Interviewer: The target is a DUF1330 domain-containing protein from Rhodobacterales, with this sequence: MSVTVVAMVTLNDDEPMALAEYFRVTGPLMERAGAVITKTFDINEVVVGHRPAKKVFIVEYPSRAAVDMVFKSPEYEAVKPTRDIAFSEYSVTVAADNEAAAADVASVD

The starting nanobody, numbered sequentially rather than by an antibody scheme, is: EVQLVESGGGLVQPGRSLTLSCAASGFDFSGSAMGWYRQAPGKQRELVAAILGSDTYYIDSVRGRFTISRDNAKNSIYLQMNSLRPEDTALYYCARVWRISPGLWRPGYWGQGTQVTVSS

Backbone model:
Amino acid sequence: MSVTVVAMVTLNDDEPMALAEYFRVTGPLMERAGAVITKTFDINEVVVGHRPAKKVFIVEYPSRAAVDMVFKSPEYEAVKPTRDIAFSEYSVTVAADNEAAAADVASVD
Amino acid sequence: EVQLVESGGGLVQPGRSLTLSCAASGFDFSGSAMGWYRQAPGKQRELVAAILGSDTYYIDSVRGRFTISRDNAKNSIYLQMNSLRPEDTALYYCARVWRISPGLWRPGYWGQGTQVTVSS
Repeated sequence: MSVTVVAMVTLNDDEPMALAEYFRVTGPLMERAGAVITKTFDINEVVVGHRPAKKVFIVEYPSRAAVDMVFKSPEYEAVKPTRDIAFSEYSVTVAADNEAAAADVASVD
Repeated sequence: EVQLVESGGGLVQPGRSLTLSCAASGFDFSGSAMGWYRQAPGKQRELVAAILGSDTYYIDSVRGRFTISRDNAKNSIYLQMNSLRPEDTALYYCARVWRISPGLWRPGYWGQGTQVTVSS
């Protein structure tokens, strides 16, 4: 089953070359894994609390195993020092689409 | 469903011109960044050109020779390729792309591609 990945990141504006290198390495990995960036957001304003990151990427992977094809790869391991330079805030999480279950219930009616 | 359908590829002689077209559907085209990628045999896909609104981006090897444009009324983008060289031979893909920062673009959805062959 496909899975949704939520990436919350803040770019290090002082390190554009590290950012370019990170995406140069991870682009082919995501392509081979079948990952698709379906939406992005800029976090423009804090209403309550603290800002978790400045950018959000919504990425669809064809399976949970496909996520590991990227993030557990030797190429990804090798790029981690570059990642840590390129981003001041960085997290990648797997999320569930809670509306799919609701839609399935509705269609059964 | 997102669909991107490329056309206009073909066999041309070096120094000649070709225009590629891409018809898009299934998303808000006018607000979206779009791009052209190419893949030569045995190589990875590479960005060629991108457009968001009136802003355009080109890789160095095509700057001055290729022009990306869009027609929001037709949900289409185009790539005018002038002064074609044998090294421009590739499968050319239309893509919905995301601008991460100036000069840095990431692909989302792809088309199936249209072949451009530049040969004597």

Designer: All structures and outcomes here are computed predictions, with no experiment behind them.

Interviewer: What happens with Ile100→Glu + Gly108→Trp, both in the binder's CDR3 loop?

Designer: Ile100 rests against the target's Phe23 and Phe57, while Gly108 grazes its Val36 and Ile37. The mutant ranks far worse than the starting design and has no reliable pose. A charge beside aromatic rings could be costly, as could a bulky ring replacing glycine, but this pair cannot separate the two effects.

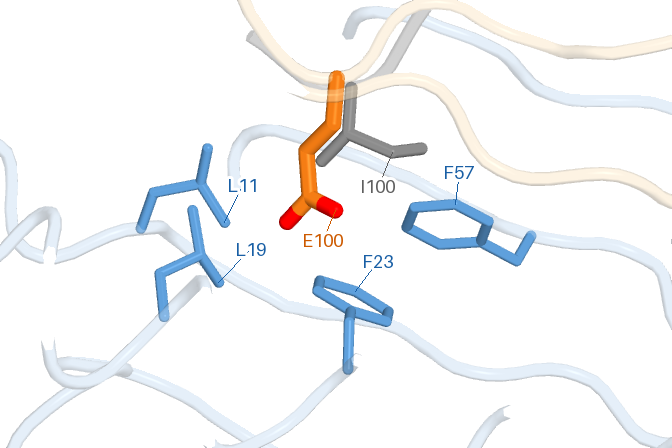
Ile100→Glu is laid onto the earlier pose, with the old side chain gray, the new one orange, and target residues Leu11, Leu19, Phe23 and Phe57 blue. Throughout, dashed lines are the polar contacts of just the one model drawn; the discussion ignores those that don't recur across predictions.

Interviewer: And Ser101→Ile, in the same loop?

Designer: The serine only brushes the target's Leu11 and Leu19. This mutant ranks better and becomes the running best. Ile101 packs against Leu19, which probably suits a hydrocarbon more than a small polar group. The binder's Leu104 and Trp110 also gain contacts with target Ala20 and Glu31, respectively, though its Arg45 stops packing against Glu31.

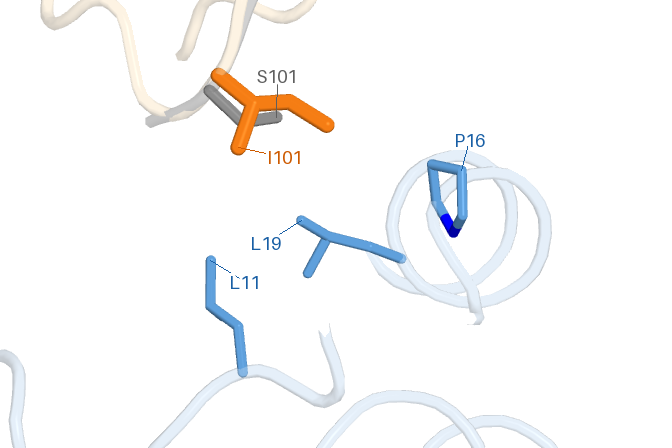
Ser101→Ile is shown with target Leu11, Pro16 and Leu19.

Interviewer: How does Leu104→Ile fare?

Designer: This CDR3 leucine lies across the target's Leu19, Ala20 and Phe23. The mutant is predicted to bind more weakly. Ile104 keeps only Phe23, although binder Arg106 picks up target Gly27. Isoleucine branches closer to the backbone, which may limit its reach along the target helix in this version of the loop.

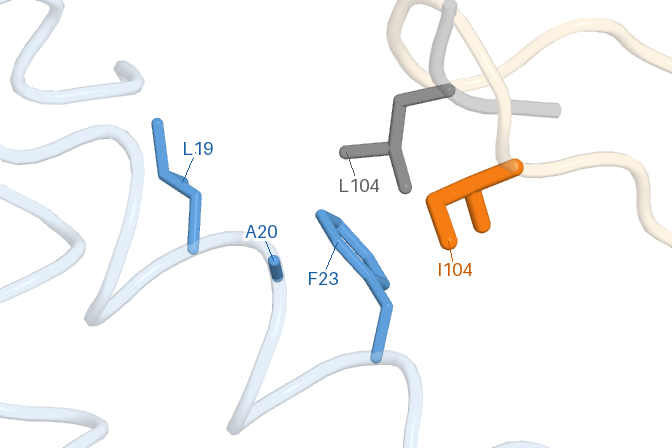
Leu104→Ile appears beside target Leu19, Ala20 and Phe23.

Interviewer: What about Leu104→Trp?

Designer: It replaces the same leucine on that helical patch, and ranks far worse. No trustworthy pose emerges. My inference is that the large, rigid indole ring cannot fit where a compact aliphatic side chain does.

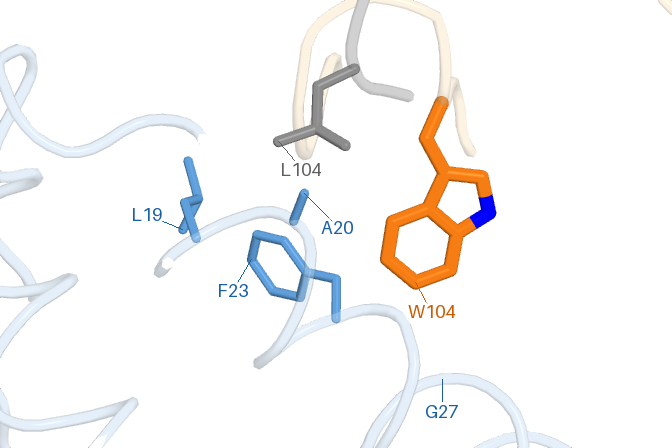
Leu104→Trp is drawn with target Leu19, Ala20, Phe23 and Gly27.

Interviewer: What does Gly103→Asp do?

Designer: This CDR3 glycine makes no lasting contact with the target. The ranking is about the same, so the glycine stays. Aspartate finds no partner either, which may explain why its charge is tolerated. Binder Trp110 loses its contact with target Glu31, at little apparent cost.

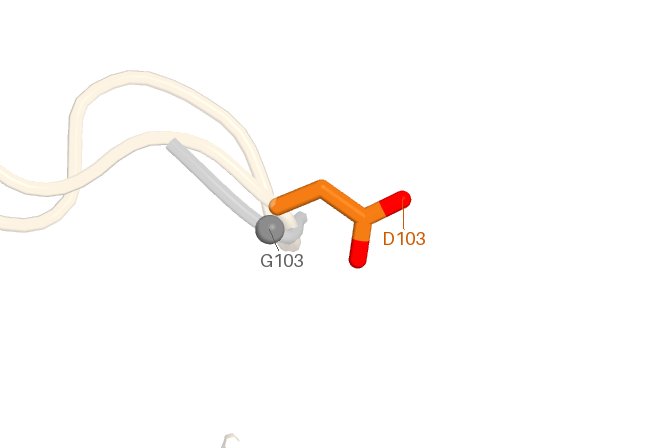
Gly103→Asp is shown with no target residue near enough to draw.

Interviewer: And Arg106→Trp?

Designer: Arg106, also in CDR3, leans on the target's Phe23 and Ile37. Predicted binding is far weaker, and the binder cannot be placed with confidence. Although those neighbours are hydrophobic, the space between them may accept a flexible chain more easily than a broad ring.

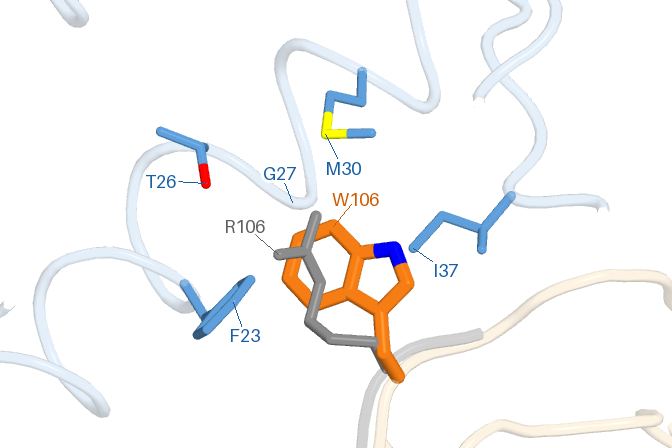
Arg106→Trp appears among target Phe23, Thr26, Gly27, Met30 and Ile37.

Interviewer: What comes of Trp98→His + Arg106→Leu?

Designer: Trp98 in CDR3 hydrogen-bonds to the backbone of target Ile37 and lies along the strand from Ile37 to Thr40. Arg106 contacts target Phe23 and Ile37. The pair ranks better and joins Ile101 in the running best.

Both new residues keep those contacts, including the hydrogen bond. Binder Ile100 trades target Phe23 for Lys55, while binder Leu104 and Trp110 let go of target Ala20 and Glu31. Histidine can offer a ring NH as tryptophan does, and leucine suits a hydrophobic patch without bringing a charge. Either could account for the gain.

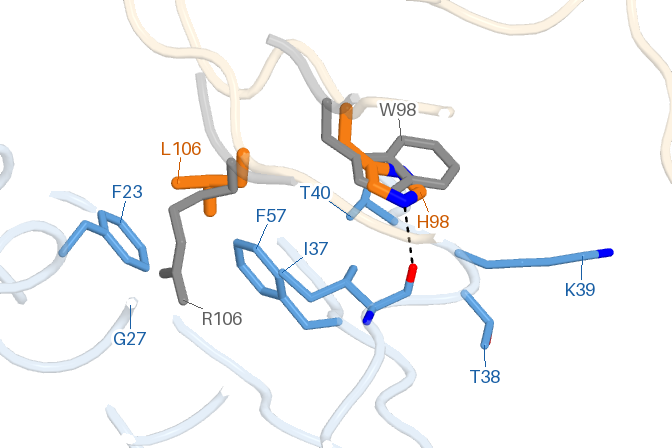
Trp98→His + Arg106→Leu is shown with target Phe23, Gly27, Ile37 to Thr40, and Phe57.

Interviewer: What about Ser32→Ala + Leu52→Glu, in the other loops?

Designer: Neither Ser32 in CDR1 nor Leu52 in CDR2 steadily touches the target. The ranking hardly moves, and neither mutation is kept. The replacements also stay off the interface, probably the reason they matter little, though binder Leu104 regains target Ala20.

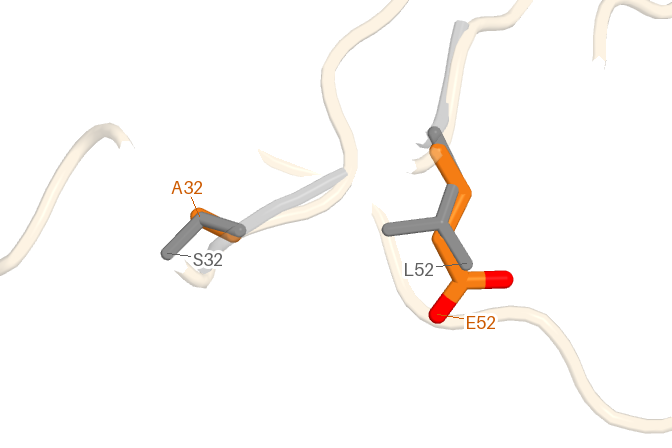
Ser32→Ala + Leu52→Glu is drawn with no target residue nearby.

Interviewer: And Ser32→Ala + Leu104→Ile?

Designer: Ser32 has no steady partner, and Leu104 now sits against target Leu19 and Phe23. This mutant ranks about level with the running best, which stays as it is. Ala32 remains uninvolved, Ile104 reaches target Leu19, Ala20 and Phe23, and binder His98 loses target Thr38. Isoleucine's earlier penalty may therefore depend on the surrounding loop, though the second mutation leaves some doubt.

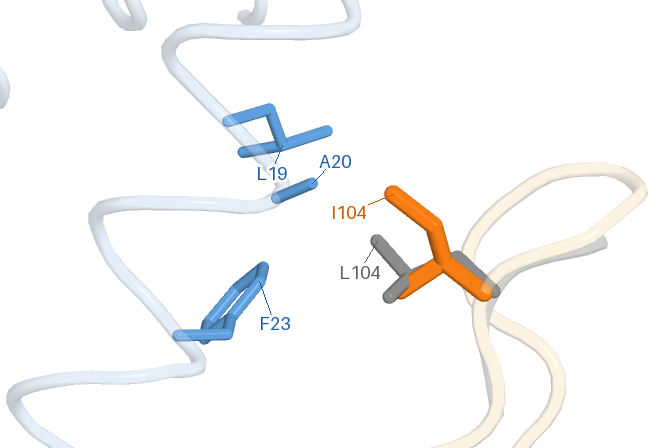
Leu104→Ile is shown against target Leu19, Ala20 and Phe23.

Interviewer: How does Tyr57→Phe in the binder compare?

Designer: That CDR2 tyrosine has no persistent target contact. Predicted binding is essentially unchanged, and the mutation is not carried forward. Phenylalanine makes no steady contact either, so the hydroxyl seems unimportant to this interface.

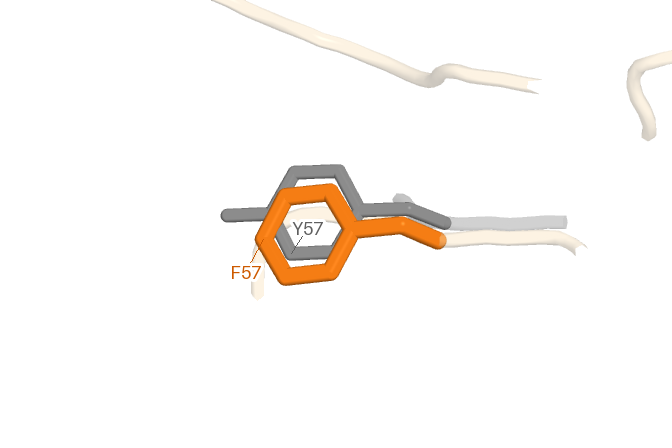
Tyr57→Phe appears with no target residue close enough to include.

Interviewer: What about Pro102→Glu + Leu104→Ile?

Designer: Pro102 in CDR3 has no regular partner, while Leu104 contacts target Leu19 and Phe23. The pair ranks about the same and is set aside. Glu102 does not engage the target, and Ile104 again covers Leu19, Ala20 and Phe23. This supports the idea that the current loop accepts either aliphatic residue at 104.

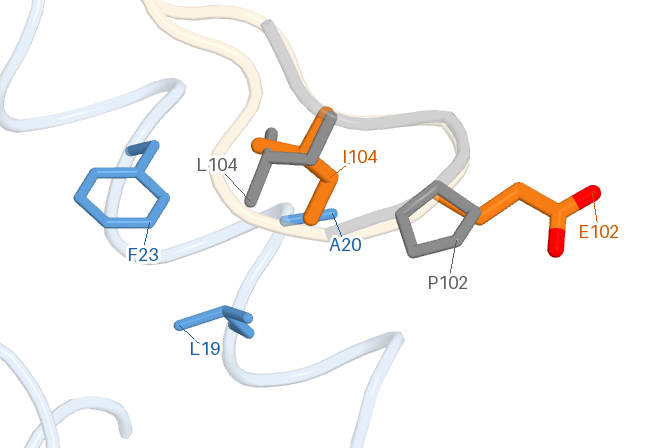
Pro102→Glu + Leu104→Ile is drawn with target Leu19, Ala20 and Phe23.

Interviewer: What happens with Gly108→Ser alone?

Designer: The glycine just skims the target's Val36 and Ile37. Serine ranks far worse, with no dependable pose. Since so small an addition is this costly, the loop may pass too close to the target strand for a side chain, or need a backbone shape that glycine allows.

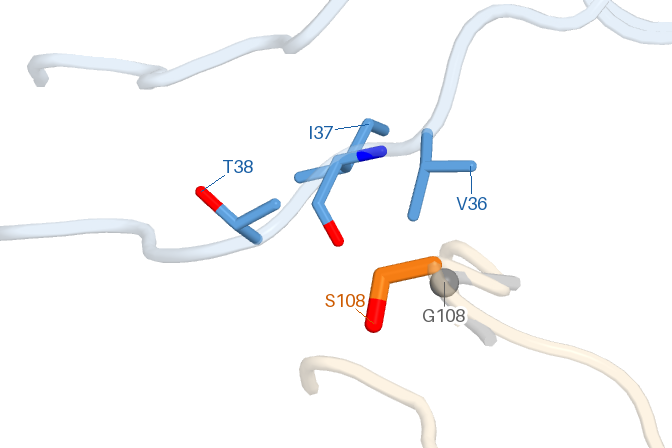
Gly108→Ser is laid onto the earlier pose beside target Val36, Ile37 and Thr38.

Interviewer: And His98→Tyr + Gly108→Asp?

Designer: His98 lines target Ile37 to Thr40 and bonds to the Ile37 backbone, while Gly108 lightly touches Val36 and Ile37. The mutant ranks worse and adopts a different pose. Tyr98 now meets target Leu11, Pro16, Leu19, Ala20 and Phe23, and Asp108 grazes target Asp13. Either mutation might dislodge the loop from the strand, and the new packing apparently does not compensate.

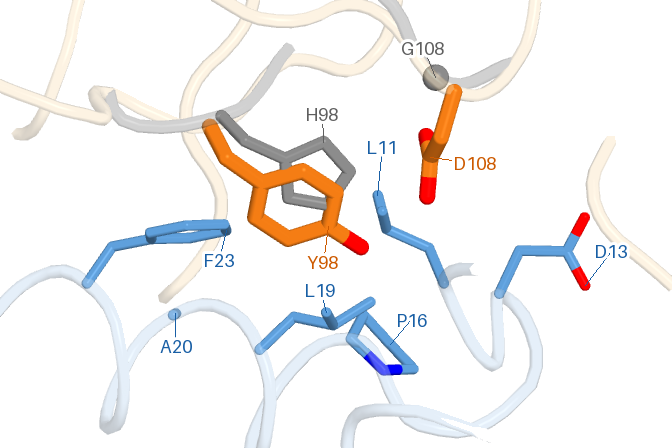
His98→Tyr + Gly108→Asp is shown with the old binder laid onto the new pose, near target Leu11, Asp13, Pro16, Leu19, Ala20 and Phe23.

Interviewer: How does Ile101→Val fare?

Designer: In the running best, Ile101 makes only glancing contact with target Leu11, Leu19 and Lys55. The mutant is predicted to bind far more weakly. Valine, one carbon shorter, retains just a light touch on Leu11. Reach may matter, but such faint contacts do not explain the size of the drop.

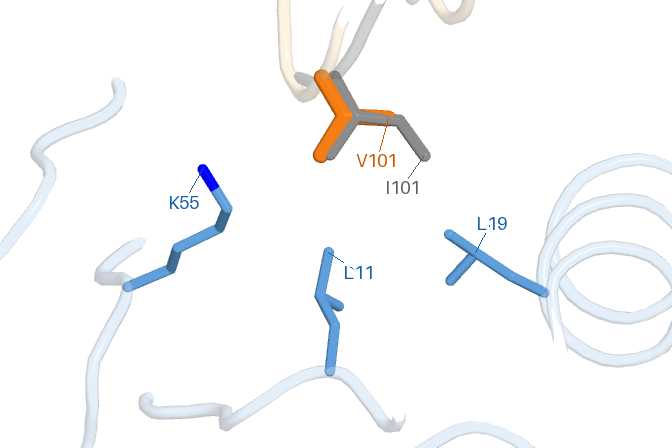
Ile101→Val appears with target Leu11, Leu19 and Lys55.

Interviewer: What about Ile101→Leu + Gly108→Leu?

Designer: Ile101 brushes those same target residues, and Gly108 skims target Val36 and Ile37. The pair ranks far worse and yields no convincing pose. The serine result makes position 108 a plausible cause, so leucine at 101 cannot be judged from this mutant.

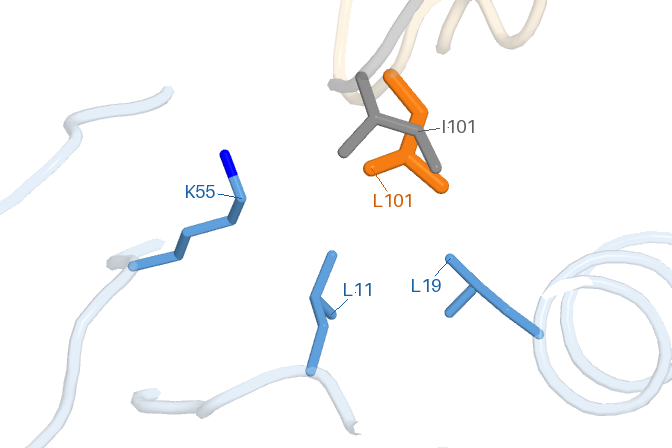
Ile101→Leu is laid onto the earlier pose near target Leu11, Leu19 and Lys55.

Interviewer: And Ile100→Tyr?

Designer: Ile100 nestles against the target's Lys55 and Phe57, and its backbone hydrogen-bonds to Lys55. With tyrosine, expected binding is far weaker and the placement is uncertain. The longer ring may crowd this site and pull the backbone away from its bonding partner.

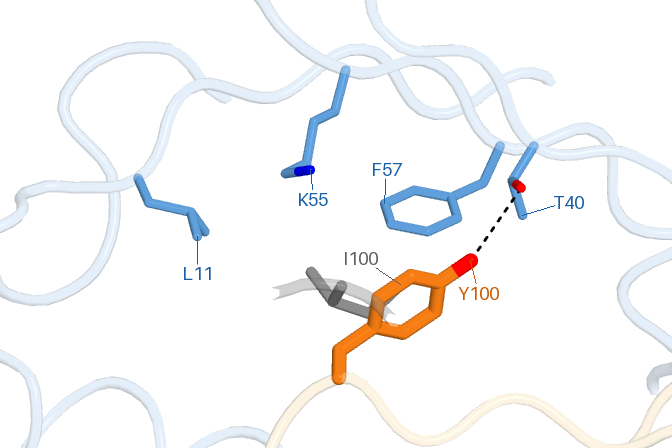
Ile100→Tyr is drawn with target Leu11, Thr40, Lys55 and Phe57.

Interviewer: What does Arg96→His do?

Designer: Arg96, at the base of CDR3, only grazes target Thr38. The mutant ranks far worse, without a reliable pose. That slight contact offers little explanation. A long, positively charged side chain may help support the loop, and histidine is shorter and mostly neutral.

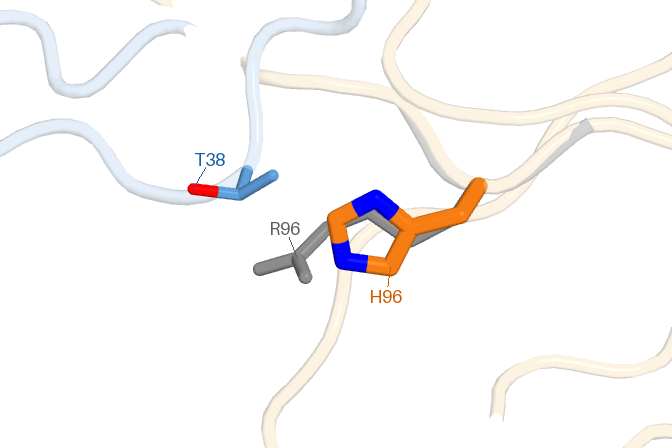
Arg96→His is laid onto the earlier pose next to target Thr38.

Interviewer: How about His98→Phe?

Designer: His98 follows the target strand from Ile37 to Thr40, with its hydrogen bond to the Ile37 backbone. Phenylalanine ranks far worse, and no pose is credible. Bulk alone is an unlikely cause, since the larger tryptophan fits in earlier designs. More likely the site favors the ring NH that tryptophan and histidine share, which phenylalanine and tyrosine lack.

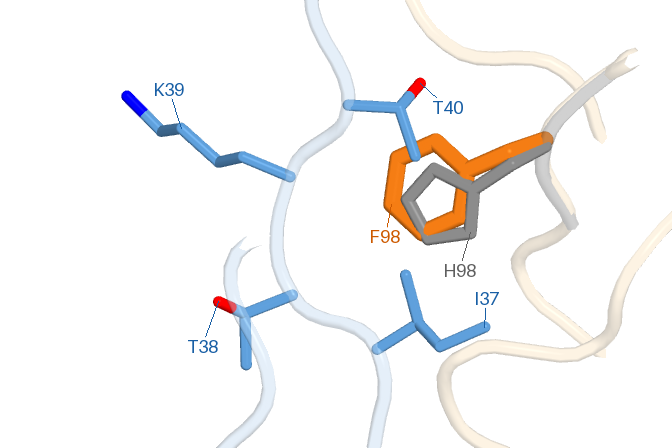
His98→Phe is laid onto the earlier pose along target Ile37, Thr38, Lys39 and Thr40.

Interviewer: And Arg96→Lys?

Designer: The arginine, again, has just a light contact with target Thr38. This mutant is predicted to bind more tightly and becomes the running best. Lys96 still only grazes Thr38, but binder Ile100 gains packing against target Thr40, Ile101 against target Leu11, and Leu106 against target Phe57. Lysine keeps the positive charge with a slimmer tip, which may let the loop settle more snugly.

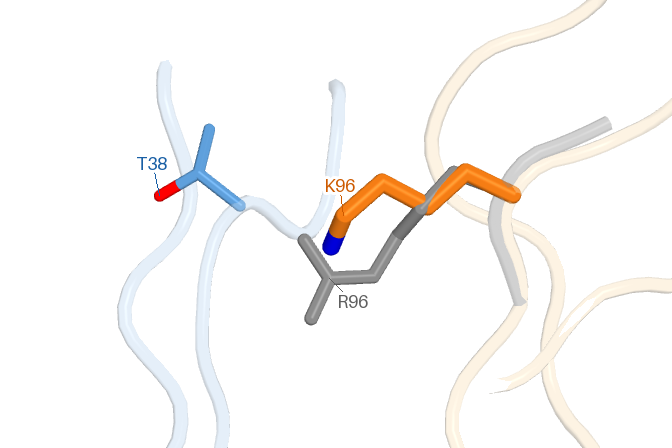
Arg96→Lys is shown beside target Thr38.

Interviewer: Which design is best overall?

Designer: The one carrying Arg96→Lys + Trp98→His + Ser101→Ile + Arg106→Leu. It ranks far better than the start, and its interface is predicted with confidence. Its sequence is: EVQLVESGGGLVQPGRSLTLSCAASGFDFSGSAMGWYRQAPGKQRELVAAILGSDTYYIDSVRGRFTISRDNAKNSIYLQMNSLRPEDTALYYCAKVHRIIPGLWLPGYWGQGTQVTVSS

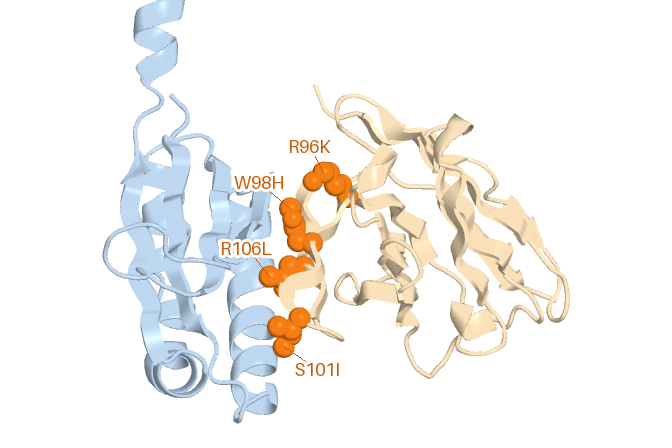
The whole final complex shows the target in pale blue and the binder in pale orange, with side chains that differ from the start as orange spheres.

Interviewer: What does this target want from a binder?

Designer: The predictions favor a CDR3 that hydrogen-bonds to the target's strand backbone and covers the neighbouring hydrophobic surface with medium-sized aliphatic side chains. At binder position 98, that means histidine or tryptophan, bonding to target Ile37 and lying along the strand to Thr40.

For the packing, they favor isoleucine at 100 against target Thr40, Lys55 and Phe57, and isoleucine at 101 against target Leu11. Leucine at 104 covers target Leu19 and Phe23, with isoleucine tolerated in some settings, and leucine at 106 spans target Phe23, Ile37 and Phe57. Around these, the binder's framework Arg45 forms a salt bridge with target Glu31, and its Tyr109 rests on target Val36 and Thr38, though neither is tested by mutation.

The predictions also favor glycine at binder position 108 and a long, positive side chain at 96, preferably lysine, even though both hardly meet the target. They disfavor large aromatic rings at 100, 104 and 106, phenylalanine at 98, valine at 101 and histidine at 96. The mutations tried at 32, 52, 57, 102 and 103, where the binder has no steady contact, make little difference to predicted binding.